# A nanobody against a Fluviicola DUF3606 protein

The starting design is a 126-residue nanobody that sits against a largely helical surface of its target, a DUF3606 domain-containing protein from Fluviicola.

Target sequence: MIHDQINKPRVDIHSKTNISYWSSELKCSEEELLYCISKVGSSVIAIESYLHMNKSLLQVWSTRNIAI

Starting design: EVQLLESGGGLVQAGDSLRLSCAASGRDLDDLILGWFRQAPGKEREFVAAISWFLGRAYYADSVKGRFTISRDNAKNTVYLQMNSLKPEDTAIYYCAAADILRASPFARPSGVDYWGQGTQVTVSS

In silico complex, binder last:
């Protein structure tokens, strides 16, 4: 358990340093990060969830033959 | 609700190229993955390629890597599949597909797809 986490992290869109830090941590471009924020807000957890759902759905598509 | 309209299918010879189009309408596409599946006679529908609309990241089945390219045109709400070096085994009905990454429904379905197009036939003669 990470007991030293005080707050849910948020990206500060007015800080170039903060944008650069979180784009690196989330492994996306700064443009992609700002776009995610426009869709789901600045919460890092929400942004991670959005990126993860995108990847997860593509994995479902790519690993299956589909009986219709 | 999303409507998907495919075009660009046809009869070509092995080695030829075709470009398929899928025009999407009915809502904002930003939260969608769009792509292509194909179904050869007597076979199950199989994944070909997909693109994440807002990220623009492309994914391909191994059988088409290096030959097919998926792309999007934001202004036209259209996804393209450029198919090069076509082989007779690429013969199939090609279906445009979409799924909403913010919904649970694609993960509850075997297909992982929310919306299907009507399909366009691609036939590659030897």
């Amino acid at each position: 358990m990470i007991h030293d986490q005080i707050n849910k992290p948020r990206v500060d869109i007015h800080s170039k340093t903060n944008i650069s830090y979180w784009s690196s941590e989330l492994k996306c471009s700064e443009e992609e990060l700002l776009y995610c924020i426009s869709k789901v807000g600045s919460s890092v957890i929400a942004i991670e969830s959005y990126l993860h759902m995108n990847k997860s759905l593509l994995q479902v598509w790519s690993t299956r033959n589909i009986a219709i | 609700e999303v409507q998907l309209l495919e075009s660009g299918g046809g009869l070509v010879q092995a080695g030829d190229s075709l470009r398929l189009s899928c025009a999407a309408s009915g809502r904002d596409l930003d939260d969608l993955i769009l792509g292509w599946f194909r179904q050869a006679p007597g076979k199950e529908r199989e994944f070909v390629a997909a693109i994440s609309w807002f990220l623009g990241r492309a994914y391909y089945a191994d059988s088409v890597k290096g030959r097919f390219t998926i792309s999007r045109d934001n202004a036209k709400n259209t996804v393209y599949l450029q198919m090069n070096s076509l082989k007779p085994e690429d013969t199939a009905i090609y279906y445009c597909a979409a799924a909403d990454i913010l919904r649970a429904s694609p993960f509850a379905r075997p297909s992982g797809v929310d919306y299907w197009g009507q399909g366009t036939q691609v036939t590659v003669s030897s």

Residues are numbered sequentially along each chain, without an antibody numbering scheme. All structures and effects described here come from computation, and none has been measured.

The binder's Ile33, Phe37, Phe47, Ala50, Ala97, Ala99 and Val113 surround target Trp61. CDR2 faces target Glu32, Tyr35 and Asn54, CDR3 covers target Tyr50 and Leu57, and framework Arg45 pairs backbone to backbone with target Ile66. Each design is made from the incumbent, the best so far, and compared with it.

## CDR1 and its neighbours

The first design combines Asp31 to Tyr with Ala99 to Leu. Asp31 only grazes target Tyr50, while Ala99 packs on target Leu57 and Trp61. Predicted affinity falls, and no reliable pose emerges. Leucine may crowd the tryptophan, but either replacement could be responsible.

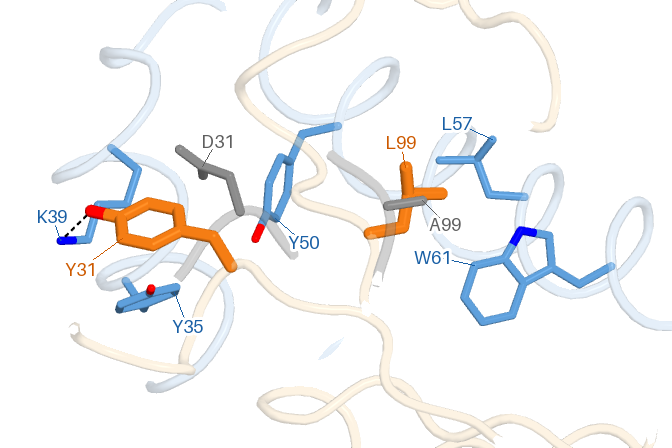
Asp31 to Tyr and Ala99 to Leu near target Tyr50, Leu57 and Trp61, with old side chains gray, new ones orange and target residues blue. Only one of the repeated predictions is pictured each time, with dashes for its possible hydrogen bonds; the discussion ignores those that don't recur across predictions.

Gly56 to Ser alters a CDR2 residue with no consistent target contact. The replacement is predicted to be neutral and is not kept. The pose is uncertain, leaving the serine's role unknown.

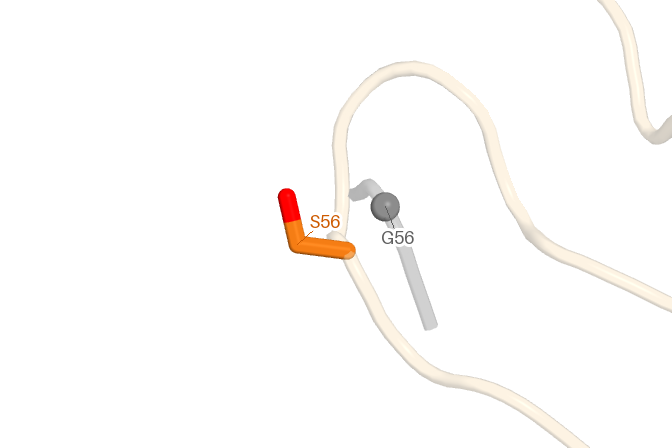
Gly56 to Ser, with no target residue close enough to draw.

Next come Ile33 to Tyr and Ser52 to Asn. Ile33 lies against target Asn54, Leu57, Leu58 and Trp61, and Ser52 hydrogen-bonds to that same Asn54. This design is a poorer predicted binder and cannot be placed with confidence. Both new side chains are larger, and one or both may be too big for this close-fitting area.

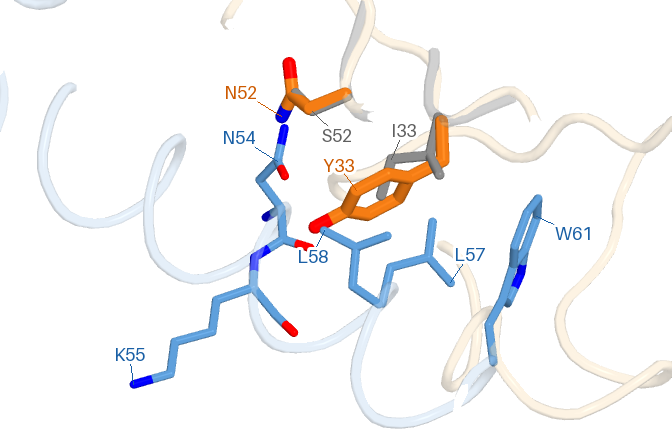
Ile33 to Tyr and Ser52 to Asn, laid onto the earlier pose near target Asn54, Leu57, Leu58 and Trp61.

## The helical face from Tyr50 to Leu58

Tyr59 to Leu is paired with Ile101 to Phe. Tyr59 rests on target Leu58, and Ile101 on target Tyr50 and Asn54. Predicted affinity rises sharply, making this the incumbent. Leu59 keeps the old contact and adds target Ser62, while Phe101 extends to target Met53 and Leu57. Binder Phe47 also gains a backbone hydrogen bond with target Arg64. The broad ring plausibly covers more of the nonpolar helical surface, though this design alone cannot divide the credit.

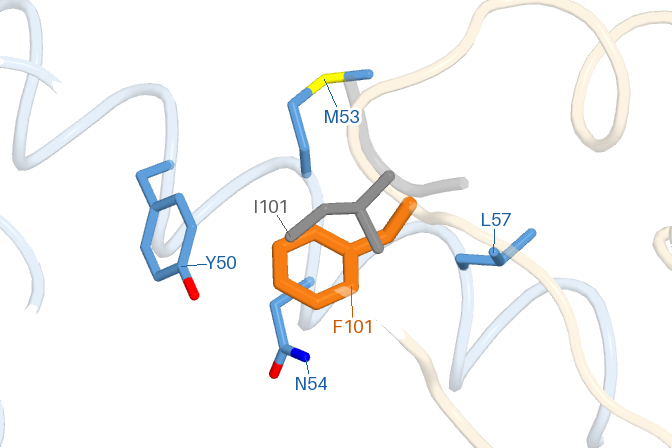
Ile101 to Phe against target Tyr50, Met53, Asn54 and Leu57.

Arg57 to Asn changes a residue that began in a salt bridge with target Glu32 but now only brushes it and nearby residues. The result is a better predicted binder and becomes the incumbent. Asn57 hydrogen-bonds to target Asn54. A short amide with a definite partner probably serves better than a long, flexible, loosely engaged arginine.

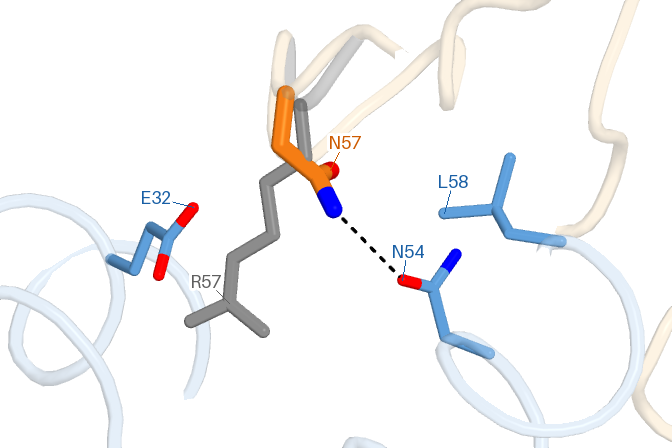
Arg57 to Asn near target Glu32, Asn54 and Leu58, with the old binder laid onto the new pose.

Ala99 to Gly and Phe101 to Val shrink the side chains that touch, respectively, target Trp61 and the patch of Tyr50, Met53, Asn54 and Leu57. The pair is predicted to be strongly deleterious. Gly99 hardly reaches the tryptophan, Val101 misses target Leu57, and binder Asp30 loses its salt bridge to target Lys39. Thinner nonpolar packing is a likely cause.

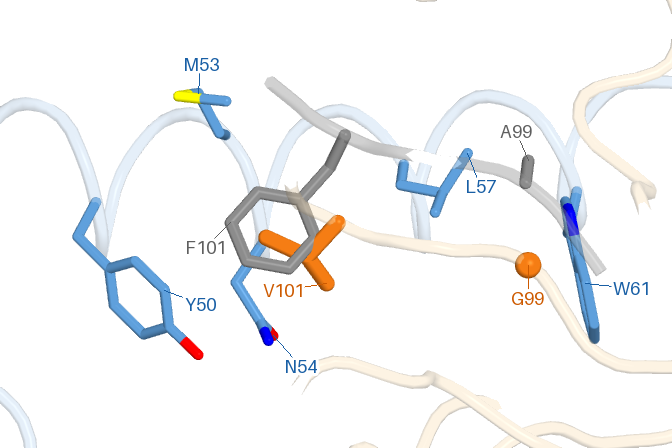
Phe101 to Val and Ala99 to Gly beside target Tyr50, Met53, Asn54, Leu57 and Trp61.

With Ala98 to Pro, the change falls on a residue that scarcely meets target Trp61. Predicted affinity falls steeply, and there is no dependable pose. Proline restricts the backbone and removes its amide hydrogen, so it may distort the base of CDR3, where Ala97 and Ala99 meet the tryptophan.

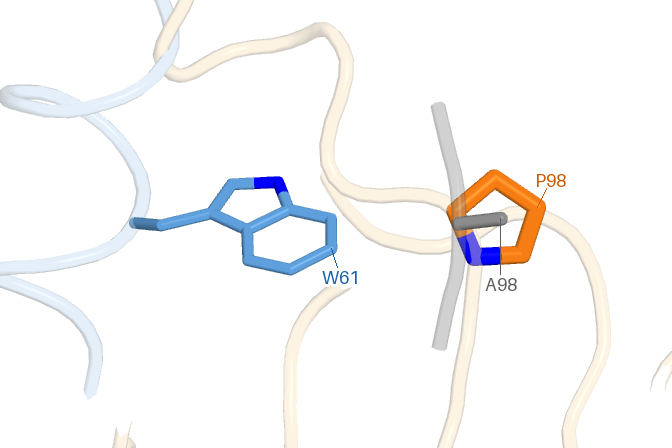
Ala98 to Pro, laid onto the earlier pose near target Trp61.

Phe101 to Ile, on its own, restores the starting residue where the ring covers target Tyr50, Met53, Asn54 and Leu57. This is a much poorer predicted binder. Isoleucine retains the other contacts but falls short of Leu57. The comparison isolates the value of Phe101 and suggests that reach and shape matter here as well as hydrophobicity.

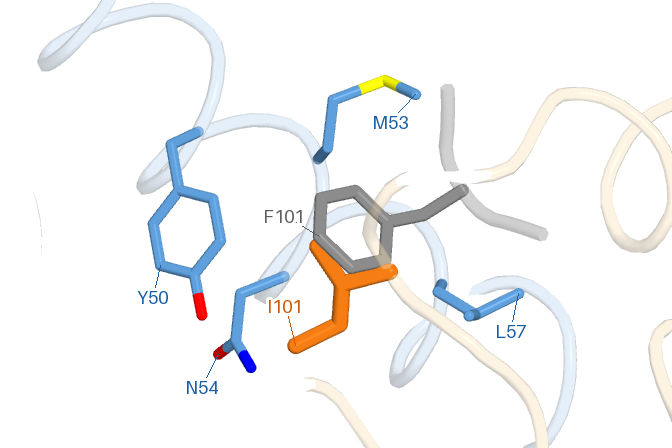
Phe101 to Ile beside target Tyr50, Met53, Asn54 and Leu57.

## The Tyr35 edge and the Trp61 surroundings

Leu34 to Tyr accompanies Phe54 to Met. Leu34 is only marginally in contact with target Trp61, and Phe54 leans on target Tyr35 and Lys39. Predicted affinity falls. Tyr34 remains marginal, and Met54 keeps Tyr35 but loses Lys39, while binder Asp31 and Leu55 gain contacts. These shifts offer no clear explanation. Position 34 usually points into a nanobody's core, where tyrosine might fit badly.

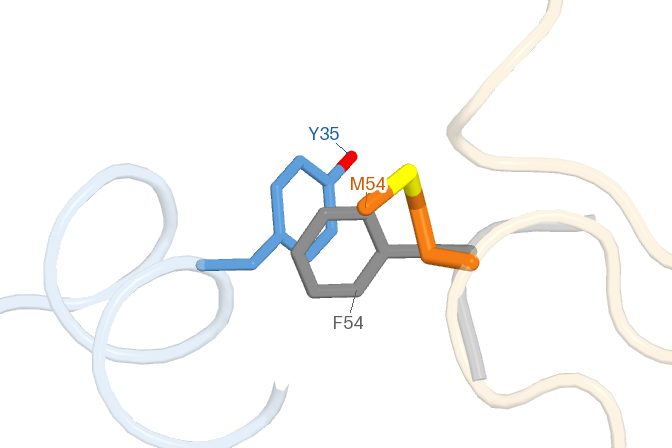
Phe54 to Met beside target Tyr35, with the old binder laid onto the new pose.

Another design carries Leu55 to Trp and Ala97 to Leu. Leu55 sits against target Cys36, Tyr50 and Asn54, and Ala97 against target Trp61. Together they are predicted to be highly deleterious, and the model settles on no trustworthy arrangement. Added bulk at either packed site could keep the surfaces from closing.

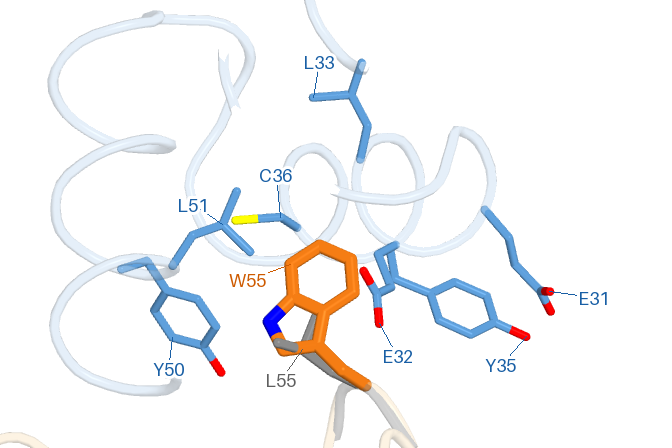
Leu55 to Trp, laid onto the earlier pose among target Glu32, Tyr35, Cys36, Tyr50 and Leu51.

## CDR3 along the helical face and strand

Phe101 to Ser and Phe107 to Tyr alter rings that share target Met53 and Leu57. Phe101 also touches target Tyr50 and Asn54, and Phe107 touches target Ser56. The design is a far poorer predicted binder, with an unresolved pose. Losing the ring at 101 could be enough to explain this, so Tyr107 cannot be judged separately.

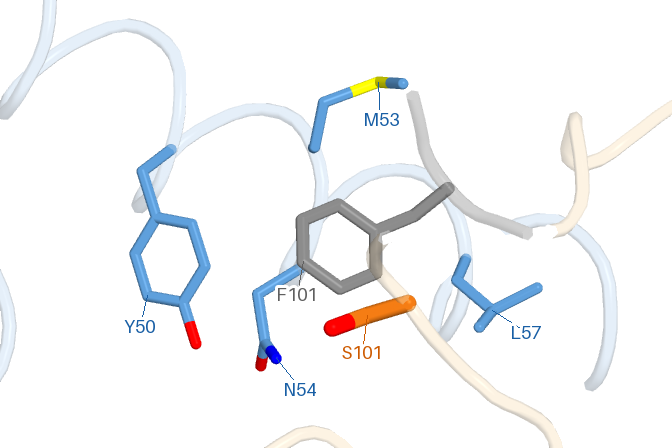
Phe101 to Ser near target Tyr50, Met53, Asn54 and Leu57.

Pro110 to Gln and Gly112 to Ile replace residues whose backbones hydrogen-bond to target Arg64 and Trp61, respectively. The combination is predicted to be deleterious. Ile112 keeps its bond and adds packing on target Val60, Trp61, Arg64 and Ile66. However, Gln110 has no lasting contact, and binder Phe107 leaves target Met53 and Ser56. The extra packing seems not to repay a shifted loop and a lost hydrogen bond.

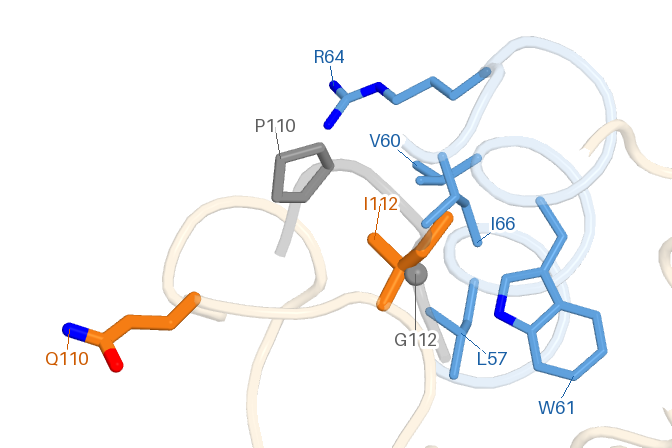
Gly112 to Ile and Pro110 to Gln near target Val60, Trp61, Arg64 and Ile66.

Ala98 to Val is tried with Phe101 to Lys. The alanine lies at the fringe of target Trp61, and the ring spans the target patch from Tyr50 to Leu57. A large fall in predicted affinity follows, without a credible pose. Lysine would bring a charge to a mostly nonpolar patch, and valine may also disturb the loop's base.

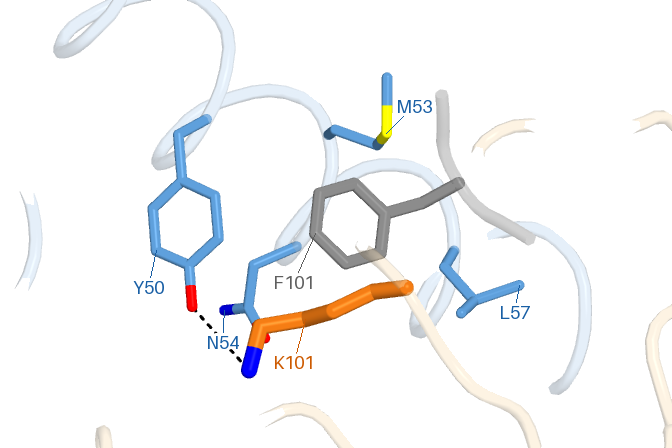
Phe101 to Lys near target Tyr50, Met53, Asn54 and Leu57.

Ile33 to Met comes with Pro110 to Ser. Ile33 contacts target Leu57, Leu58 and Trp61, while Pro110 makes its backbone bond to target Arg64. Predicted affinity falls markedly. Both new residues preserve those contacts, yet binder Phe107 comes away from target Met53, Ser56 and Leu57. Phe107 loses contacts in both designs lacking Pro110, which suggests that proline holds the loop in shape, although neither isolates it.

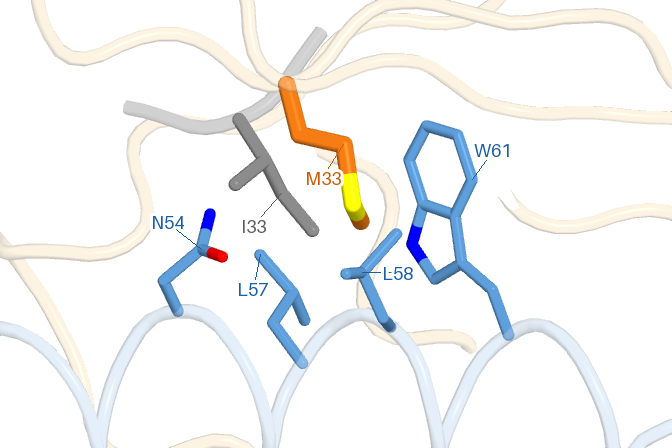
Ile33 to Met against target Asn54, Leu57, Leu58 and Trp61.

## CDR2 and the adjoining helical face

Phe54 to Arg is combined with Gly56 to Ser. Phe54 touches target Tyr35 and Lys39, whereas Gly56 has no stable partner. The pair is predicted to be beneficial and is carried forward as the incumbent. Arg54 packs on target Tyr35, and Ser56 hydrogen-bonds to target Glu32 through both backbone and side chain. Binder Leu55 gains packing on target Glu32 and Leu51. Anchoring the loop to the glutamate may explain the gain, but Ser56 alone was neutral in the starting design, so it may depend on Arg54 or the earlier replacements.

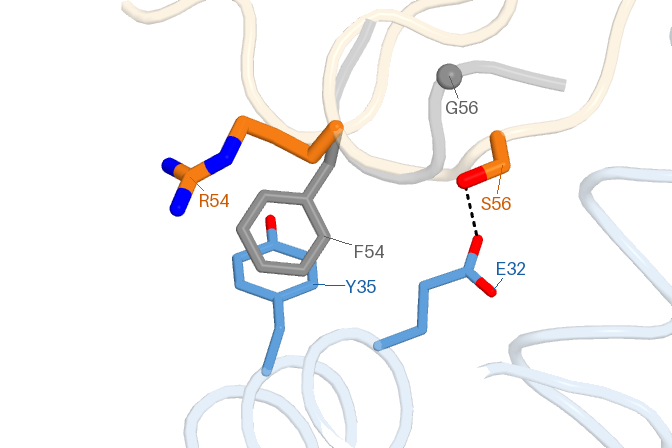
Phe54 to Arg and Gly56 to Ser beside target Glu32 and Tyr35, with the old binder laid onto the new pose.

Leu59 to Tyr and Phe101 to Ile return both positions to their starting residues. Leu59 rests on target Leu58 and Gln59, and Phe101 on target Tyr50, Met53, Asn54 and Leu57. The result is a considerably poorer predicted binder. Tyr59 makes the same contacts as leucine, but Ile101 again misses target Leu57, and binder Phe47 loses its backbone bond with target Arg64. Since Ile101 alone was already costly, the contribution of position 59 remains open.

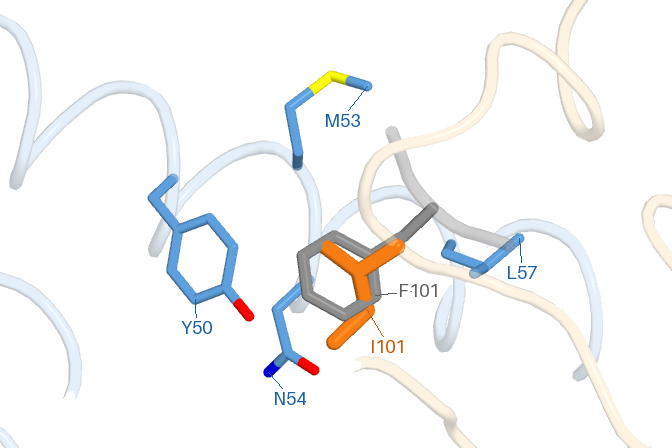
Phe101 to Ile next to target Tyr50, Met53, Asn54 and Leu57.

## The interface as a whole

The best design carries Phe54 to Arg, Gly56 to Ser, Arg57 to Asn, Tyr59 to Leu and Ile101 to Phe. It is a far better predicted binder than the start, with a confidently modelled interface.

Final design: EVQLLESGGGLVQAGDSLRLSCAASGRDLDDLILGWFRQAPGKEREFVAAISWRLSNALYADSVKGRFTISRDNAKNTVYLQMNSLKPEDTAIYYCAAADFLRASPFARPSGVDYWGQGTQVTVSS

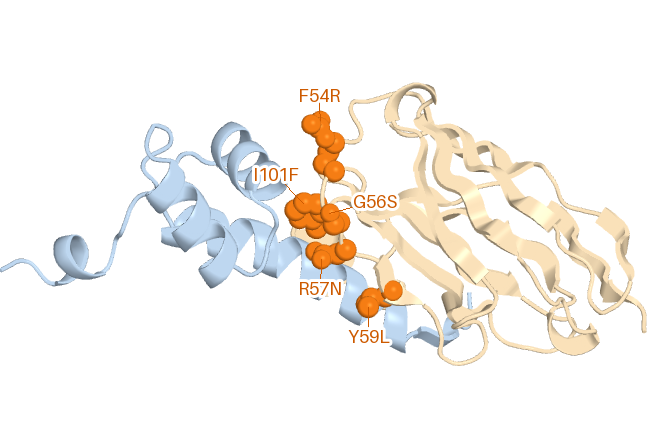
The final complex, with the target pale blue, the binder pale orange and side chains that differ from the start as orange spheres.

The predictions most clearly favor phenylalanine at binder position 101, spanning target Tyr50, Met53, Asn54 and Leu57, over the smaller or charged residues tried. Around target Trp61, they favor keeping Ile33 and the alanines at 97 to 99, within the framework packing of Phe37 and Phe47. In CDR2, they favor short polar side chains with definite partners: Ser52 and Asn57 for target Asn54 and, alongside Arg54 and Leu55, Ser56 for target Glu32.

The favored design also keeps backbone hydrogen bonds from Arg45, Phe47, Pro110 and Gly112 to the target's Trp61 to Ile66 stretch, with Phe107 lying on target Leu57. The predictions argue against proline at 98 and, less firmly because the replacements came in pairs, against extra bulk at 33, 55, 97 or 99 and against removing Pro110.